Student: The target is the transcription regulator PadR N-terminal domain-containing protein from Candidatus Aminicenantes bacterium: MRREMTYLSRIEEILLLAIWKLKENAYGIAIRRQVEKDTGISWLSEAIYAPLSRLKDKGYVTSIKAQRSTEKGGRPRIYYQLSPSGLGKLASLQKVNQSLWEGVPDLKKAAENG

The starting antibody Fv, numbered sequentially along each chain, is: VH: EVQLVESGGGLIQPGGSLRLSCAASGLTLSYYFMSWVRQAPGKGLEWVSVIYNARQSDYADSVKGRFTISRDNSKNTLYLQMNSLRAEDTAVYYCARLFYFGDSWGQGTLVTVSS VL: DIQMTQSPSSLSASVGDRVTITCQASQDINKQLNWYQQKPGKAPKLLIYDASKLQTGVPSRFSGSGSGTDFTFTISSLQPEDIATYYCQQYYDVPLTFGQGTRLEIK

Folding the sequences together gives this model.
């Protein structure tokens, strides 16, 4: 009941951002590469795909399996998009992040002056 | 405001070709999975094709090999090239965005295939 | 291919009635189902997405529920402007498929 707070895990938020940035190219491997680019961390497959499944179960992302391609062995790609509620959630988190940082100075400069 | 405007429909004989266009304003077509959906007179809705990106698209079995979906990003326009047209292709053709909120359908363009 | 079986194919109801339309998928589609309203001569309009989520600007008398294979669309209190044909549509796998439609009339 109270565990339905509006927070996503950090990786879930990162995944929504990655999907948004990738637009029409948001498929499995591309999403993993985007997350690694954005975080500077190499992630295990399970650390990416399990949270994607949870986001889908929560209704924040949708997916579609494209028909088989002849390129690279003909395996189908699964494409992801933010649902309308997923985009709304991401916009809400953007506002929360802005509020959390309000009044916080350039911390690098603060550390240098101290 | 999102607007999708289809054009290029008309009367054509069996075996002929038509190219449908869907001009978009208020959204960038290349960011979304865009589809063509058709509706024969008095009948239900039938999905025809989807484009995922410049290199990958899918088609209904009934049109595979005869129809080609594409887009021109510089004109923000979606296309459906229809070849080897048959009487059963007679329908109103809609372009649509399937997974995003807002008005996602055009008004449709009629294709009539008759001898 | 995923077949969508919609019922009833038509129905008549009075203003103020609760109307229920069902849609059954031939395999588990999770919640990847939309409901559309189409008035004569017009393009379809999305009412419900992701099985149960109300599209922006759609009156709250419209609702959807279900997961897996069995889905329900409800109009809680029918209004005269709700005369239309209603379609379910799955987006779990290509080919994307629609139900056969339900034509709704007011008595």
């Amino acid at each position: 009941m109270r565990r339905e707070m509006t927070y996503l895990s950090r990786i879930e938020e990162i995944l929504l951002l990655a999907i948004w940035k990738l637009k029409e190219n948001a498929y499995g491997i591309a999403i993993r590469r985007q997350v690694e680019k954005d975080t500077g961390i190499s992630w295990l497959s399970e650390a990416i795909y399990a949270p994607l499944s949870r986001l889908k179960d929560k209704g924040y992302v949708t997916s579609i399996k494209a028909q088989r391609s002849t390129e690279k062995g003909g395996r189908p790609r699964i494409y992801y998009q933010l649902s309308p509620s997923g985009l709304g959630k991401l916009a809400s988190l953007q506002k929360v992040n802005q509020s959390l940082w309000e009044g916080v100075p350039d911390l690098k400069k603060a550390a240098e002056n101290g | 405001e999102v607007q999708l405007v289809e054009s290029g429909g008309g009367l054509i004989q069996p075996g002929g070709s038509l190219r449908l266009s869907c001009a978009a304003s208020g959204l960038t077509l290349s960011y979304y999975f865009m589809s063509w959906v058709r509706q024969a007179p008095g009948k239900g809705l039938e999905w025809v094709s989807v484009i995922y990106n410049a290199r990958q698209s899918d088609y209904a079995d009934s049109v595979k090999g005869r129809f080609t979906i594409s887009r021109d990003n510089s004109k923000n326009t979606l296309y459906l090239q229809m070849n080897s047209l048959r009487a059963e292709d007679t329908a109103v053709y809609y372009c649509a965005r399937l997974f995003y909120f807002g008005d996602s359908w055009g008004q449709g363009t009629l294709v009539t295939v008759s001898s | 291919d995923i077949q969508m079986t919609q019922s009833p194919s038509s129905l008549s109801a009075s203003v103020g009635d609760r109307v229920t339309i069902t849609c059954q998928a031939s395999q588990d589609i999770n919640k990847q189902l939309n409901w559309y309203q189409q008035k004569p001569g017009k393009a379809p309009k999305l009412l419900i997405y992701d099985a149960s989520k109300l599209q922006t600007g759609v009156p709250s008398r419209f609702s959807g529920s279900g997961s897996g294979t069995d889905f329900t669309f409800t109009i809680s209190s029918l209004q005269p402007e709700d005369i239309a044909t209603y379609y379910c549509q799955q987006y779990y796998d290509v080919p994307l498929t629609f139900g056969q439609g339900t034509r709704l009339e007011i008595k």

Tutor: All structures and effects on binding here are computational predictions, not measurements.

Student: Good or bad for binding: tryptophan in place of heavy-chain Phe33, with isoleucine in place of light-chain Val94?

Tutor: Neither, by prediction. The larger ring adds target Thr62, Ser63 and Tyr80 to its contacts, and isoleucine adds target Ile64, without evident benefit. The starting design remains the baseline.

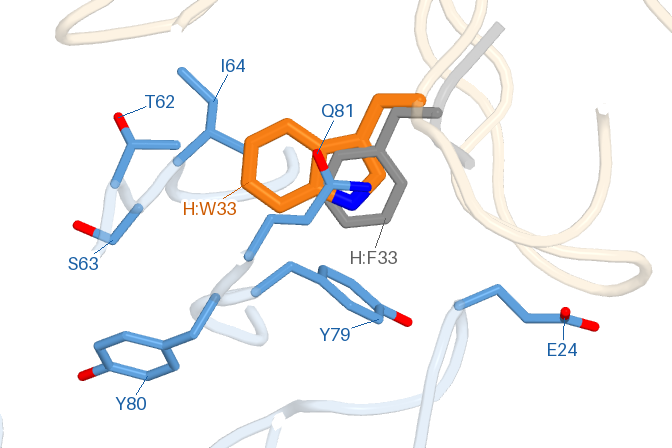
Heavy-chain Phe33 (gray) and its tryptophan replacement (orange), with target residues (blue) including Ile64, Tyr79 and Gln81. Each close-up shows one of several predicted models, with close polar atoms joined by dashes; the text counts only contacts that most of the models share.

Student: Is asparagine in place of heavy-chain Tyr52, with serine in place of light-chain Leu96, an improvement or a regression?

Tutor: A large predicted regression. The tyrosine rests against target Ala66 and Tyr79, while the leucine grazes target Ile64. Small polar replacements may remove useful packing, but this variant cannot be placed reliably.

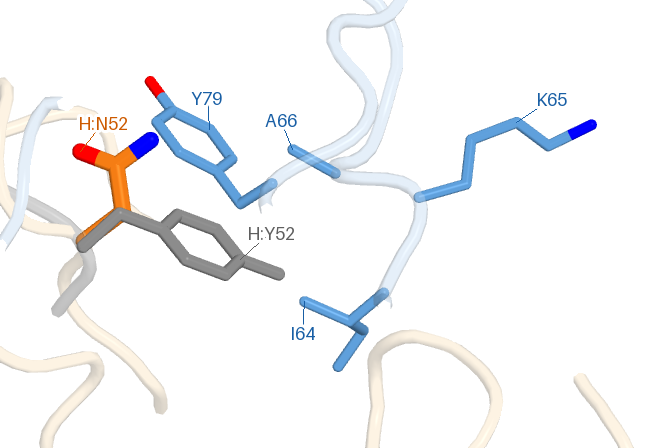
Asparagine in place of heavy-chain Tyr52, overlaid on the baseline pose near target Ala66 and Tyr79.

Student: What happens to the interaction with aspartate in place of heavy-chain Ala54, asparagine in place of heavy-chain Tyr100 and serine in place of light-chain Asp93?

Tutor: It is predicted to tighten, and all three substitutions enter the baseline. Serine packs against target Lys65, which gains a backbone hydrogen bond with light-chain Val94. That may outweigh the new aspartate's closeness to negatively charged target Glu24. Asparagine makes only glancing contacts, and no substitution can be credited alone.

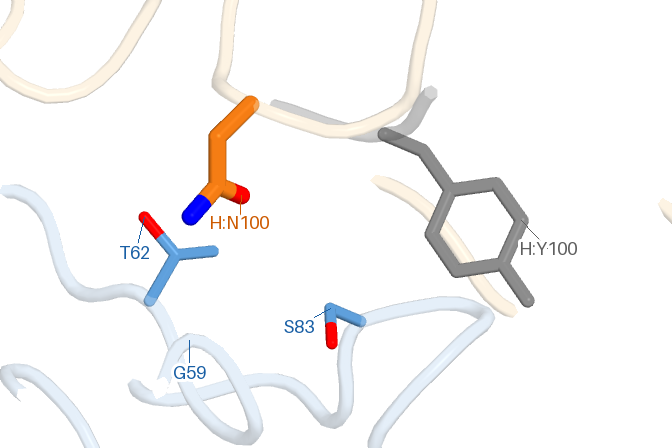
Asparagine in place of heavy-chain Tyr100 near target Gly59, Thr62 and Ser83, with the old binder overlaid on the new pose.

Student: Beneficial, detrimental or neutral: arginine, valine and lysine in place of heavy-chain Phe33, Tyr52 and Asp58, respectively?

Tutor: Strongly detrimental, by prediction. Both original rings cover target Ile64 and Tyr79, and the aspartate hydrogen-bonds to the backbone of target Gln67. Losing these could explain it, though the variant's own contacts are uncertain.

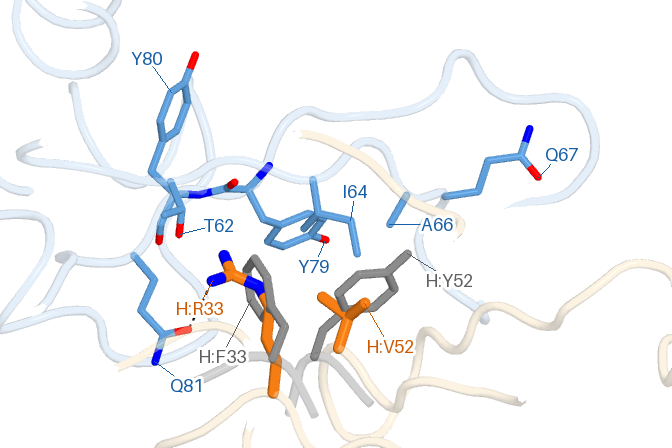
Arginine and valine in place of heavy-chain Phe33 and Tyr52, with target Ile64, Ala66 and Tyr79.

Student: Is complex formation favoured by glutamine in place of heavy-chain Asn53 and aspartate in place of light-chain Tyr91?

Tutor: It is predicted to be unaffected, so the baseline stays. Glutamine reaches the backbone of target Tyr80, while light-chain position 91 remains peripheral. Elsewhere, a salt bridge to target Arg77 appears and one to target Glu24 disappears, perhaps an even trade.

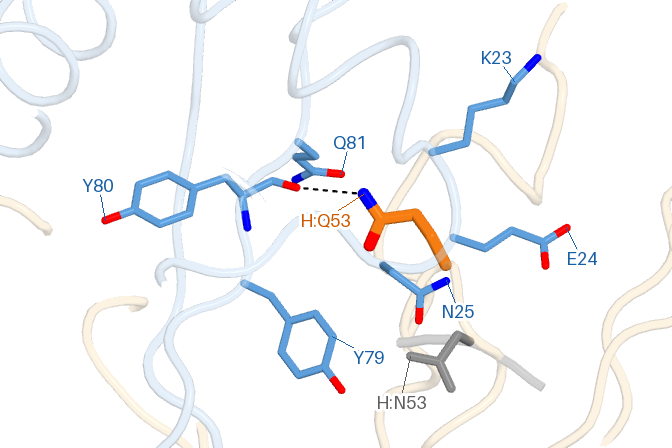
Glutamine in place of heavy-chain Asn53, with target Lys23, Glu24 and Tyr80.

Student: Suppose we put phenylalanine and valine in place of heavy-chain Tyr31 and Phe33, and phenylalanine in place of light-chain Leu96. Gain, loss or no real change?

Tutor: A predicted loss. Valine keeps contact with target Ile64 but gives up the ring's packing against target Tyr79, Tyr80 and Gln81. It may be too small, although the accompanying substitutions could contribute.

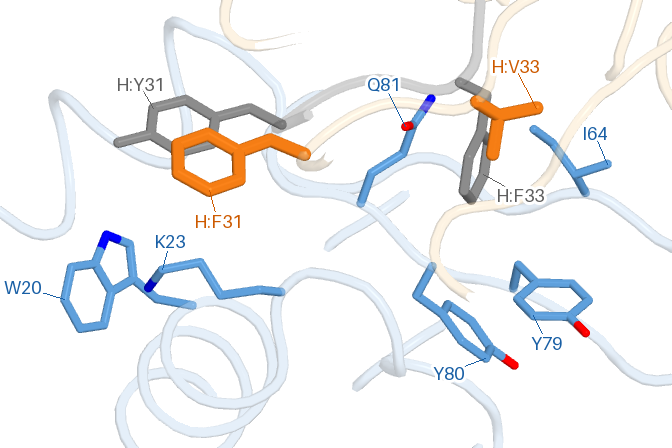
Phenylalanine and valine in place of heavy-chain Tyr31 and Phe33, with target Lys23, Ile64 and Tyr79.

Student: Good or bad: arginine and leucine in place of heavy-chain Ser30 and Arg97, with leucine in place of light-chain Val94?

Tutor: Bad for predicted binding. The new arginine forms a salt bridge with target Glu24, and light-chain Leu94 keeps valine's contacts. Light-chain Leu96 loses target Ile64, and heavy-chain position 97 stops grazing target Pro84, but these changes do not clearly explain the decline.

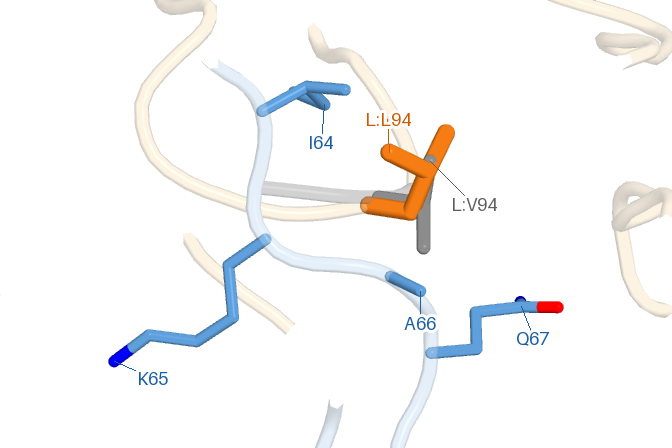
Leucine in place of light-chain Val94, with target Ile64 through Gln67.

Student: Is glycine in place of heavy-chain Tyr52, again with leucine in place of light-chain Val94, an improvement or a regression?

Tutor: A predicted regression. Glycine has no side chain to cover target Ile64, Ala66 and Tyr79. The binder shifts, and heavy-chain Phe33 loses its hold on target Gln81. The missing ring is a plausible cause, but the leucine may share responsibility.

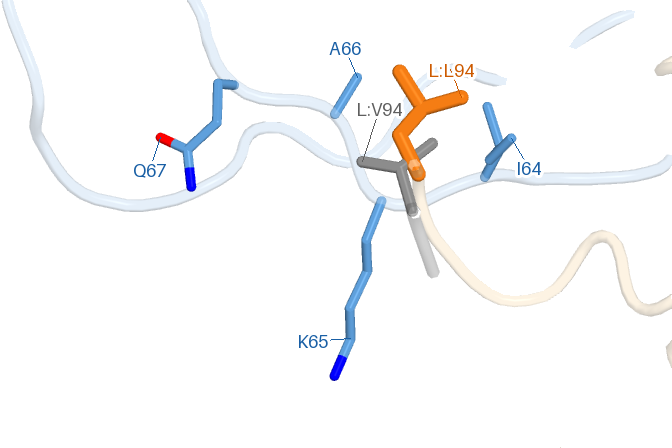
Leucine in place of light-chain Val94, beside target Ile64, Lys65 and Ala66.

Student: What do methionine in place of heavy-chain Tyr52 and tryptophan in place of light-chain Val94 do to the interaction?

Tutor: They loosen it, according to the prediction. Methionine only brushes target Glu24 and Tyr79, while tryptophan loses valine's packing against target Ala66 and Gln67. Both replacements are hydrophobic, suggesting that shape matters too.

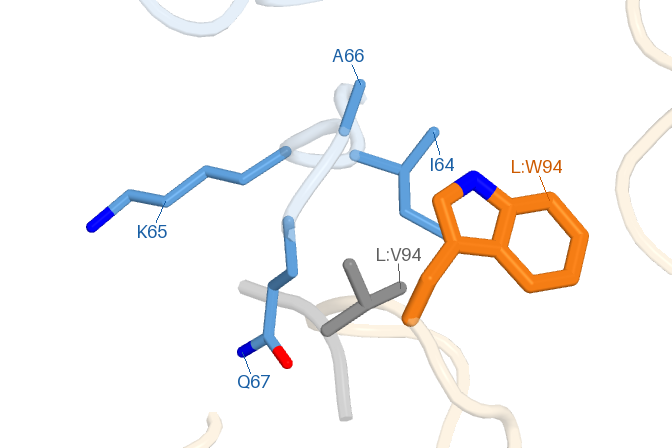
Tryptophan in place of light-chain Val94, with target Ile64 through Gln67.

Student: Choose a label for tryptophan and valine in place of heavy-chain Phe33 and Asn53: beneficial, detrimental or neutral.

Tutor: Beneficial, by prediction, and both join the baseline. The binder shifts: tryptophan keeps target Ile64 and Tyr79, adds target Ala66 and hydrogen-bonds to the backbone of target Glu24, which phenylalanine's ring cannot do. Position 53 moves from target Glu24 to Asn25. Since tryptophan brings no gain in the first variant, the benefit seems to depend on the accompanying substitutions.

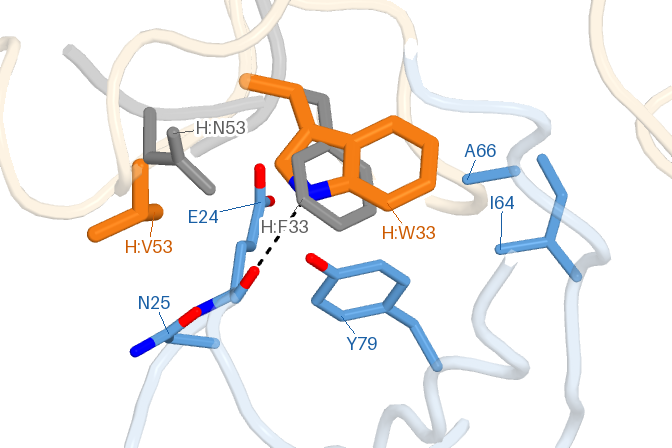
Tryptophan and valine in place of heavy-chain Phe33 and Asn53 near target Glu24, Asn25 and Tyr79, with the old binder overlaid on the new pose.

Student: Is complex formation favoured by serine and aspartate in place of light-chain Tyr91 and Tyr92?

Tutor: The prediction is essentially unchanged, so the baseline stays. Serine remains peripheral, and aspartate trades packing against target Lys65 for a salt bridge. Lost heavy-chain contacts with target Arg68 may offset that charge pairing.

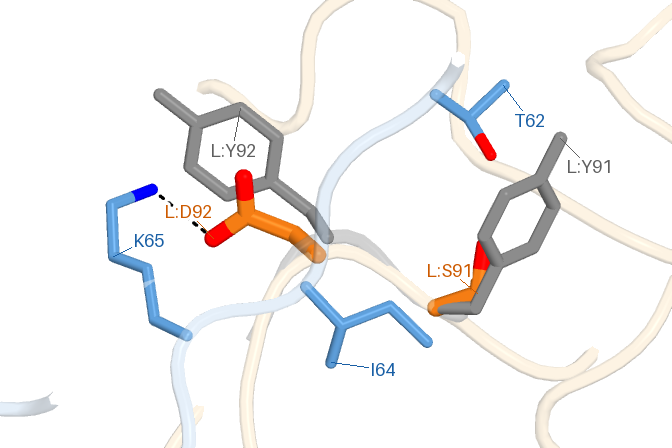
Serine and aspartate in place of light-chain Tyr91 and Tyr92, with target Thr62, Ile64 and Lys65.

Student: Take lysine in place of heavy-chain Phe99, with aspartate and isoleucine in place of light-chain Tyr92 and Val94. Gain, loss or no real change?

Tutor: No real predicted change, and none is kept. Lysine loses the ring's contacts with target Ile64 and Tyr79 but hydrogen-bonds to target Gln81. Isoleucine reaches target Ile64 and aspartate pairs with target Lys65, possibly compensating.

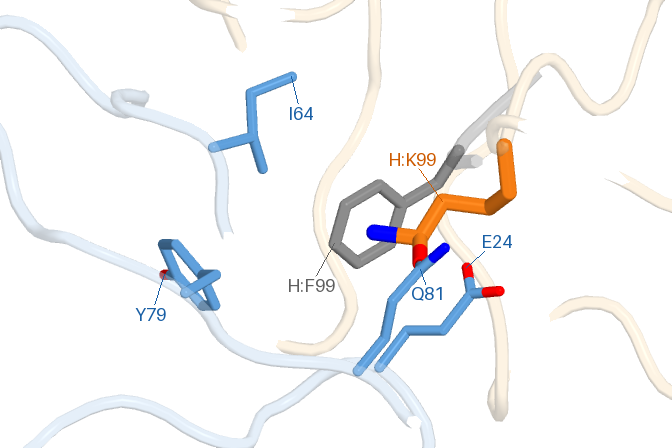
Lysine in place of heavy-chain Phe99, with target Glu24, Ile64, Tyr79 and Gln81.

Student: Good or bad: methionine, arginine and tyrosine in place of heavy-chain Val53, Gln56 and Phe99?

Tutor: Bad, as modelled. The binder shifts, and position 99 keeps target Ile64 but loses Glu24, Tyr79 and Gln81. Methionine and arginine now touch target Glu24, while heavy-chain Tyr31 and Tyr32 lose their contacts with it, apparently a poor exchange.

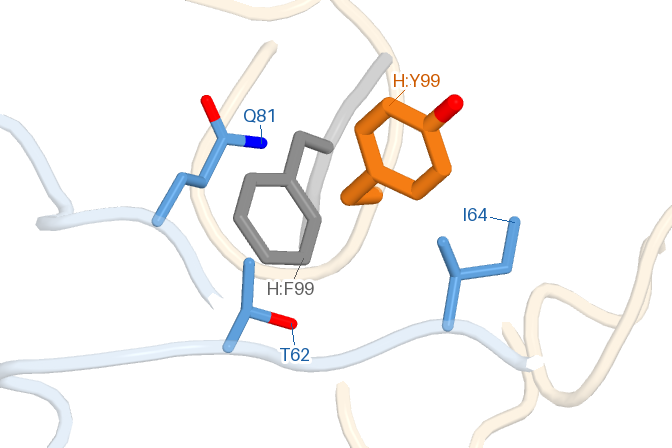
Tyrosine in place of heavy-chain Phe99 near target Thr62, Ile64 and Gln81, with the old binder overlaid on the new pose.

Student: Improvement or regression: glutamate and phenylalanine in place of heavy-chain Tyr31 and Trp33, with leucine in place of light-chain Tyr91?

Tutor: Neither; it is predicted to perform on par, so the baseline stands. Both heavy-chain positions keep their backbone hydrogen bonds to target Glu24, and phenylalanine still covers target Ile64 and Tyr79. Tryptophan's extra hydrogen bond therefore looks dispensable here.

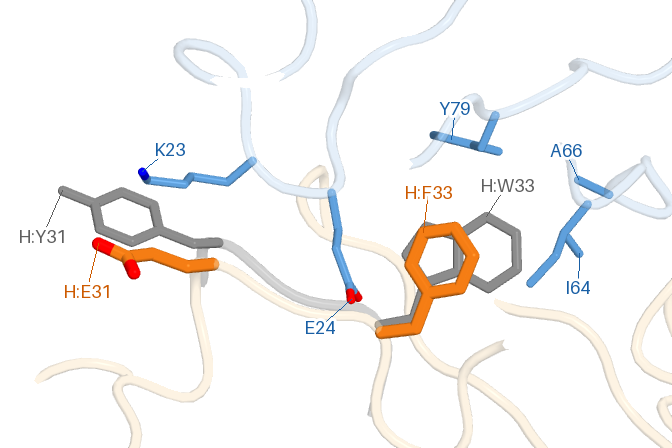
Glutamate and phenylalanine in place of heavy-chain Tyr31 and Trp33, with target Glu24, Ile64 and Tyr79.

Student: What do phenylalanine, isoleucine and valine in place of heavy-chain Tyr31, Val53 and Asn100 do to the interaction?

Tutor: Nothing notable is predicted, and the baseline holds. Valine packs against target Thr62, Ile64 and Gln81, where asparagine hardly reaches, and isoleucine keeps target Asn25. Position 31 loses its hydrogen bond to target Glu24, perhaps cancelling any gain.

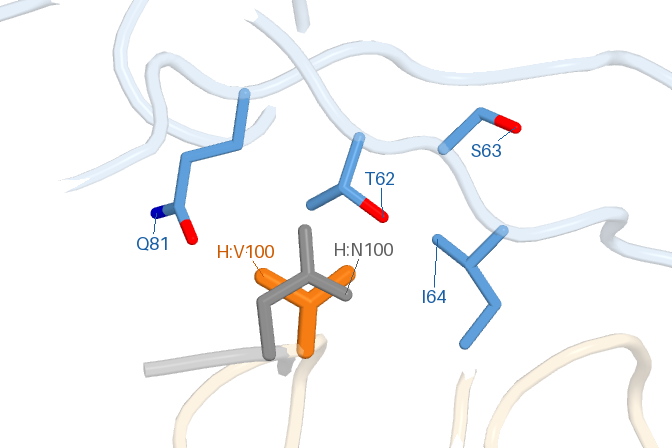
Valine in place of heavy-chain Asn100, with target Thr62, Ile64 and Gln81.

Student: Which design is best overall?

Tutor: The one carrying heavy-chain Trp33, Val53, Asp54 and Asn100 with light-chain Ser93. Its predicted binding is far better than the starting design's, with moderate confidence in the interface: VH: EVQLVESGGGLIQPGGSLRLSCAASGLTLSYYWMSWVRQAPGKGLEWVSVIYVDRQSDYADSVKGRFTISRDNSKNTLYLQMNSLRAEDTAVYYCARLFNFGDSWGQGTLVTVSS VL: DIQMTQSPSSLSASVGDRVTITCQASQDINKQLNWYQQKPGKAPKLLIYDASKLQTGVPSRFSGSGSGTDFTFTISSLQPEDIATYYCQQYYSVPLTFGQGTRLEIK

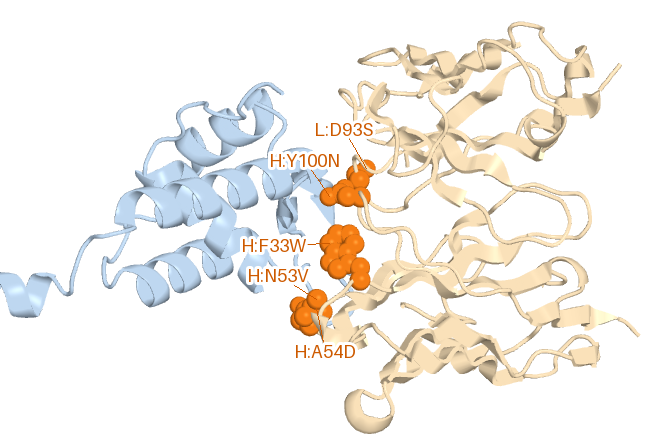
The final complex, with the target pale blue, the binder pale orange and the substituted side chains as orange spheres.

Student: What does this target want from a binder?

Tutor: The predictions favour an aromatic ring at heavy-chain position 33 over target Ile64 and Tyr79, and tyrosine at heavy-chain position 52 beside target Ala66. Around them, charges are complementary: heavy-chain Asp54 pairs with target Arg68 and Arg77, and heavy-chain Arg97 with target Glu24. Heavy-chain Asp58 hydrogen-bonds to the target backbone from Gln67 to Ser69, while light-chain positions 92 and 94 pair their backbones with target Lys65.

They favour valine or isoleucine over leucine or tryptophan at light-chain position 94, and tolerate variety at light-chain position 91. Above all, they argue against removing the rings at heavy-chain positions 33 and 52. Because every variant combines substitutions, each of these preferences remains an inference.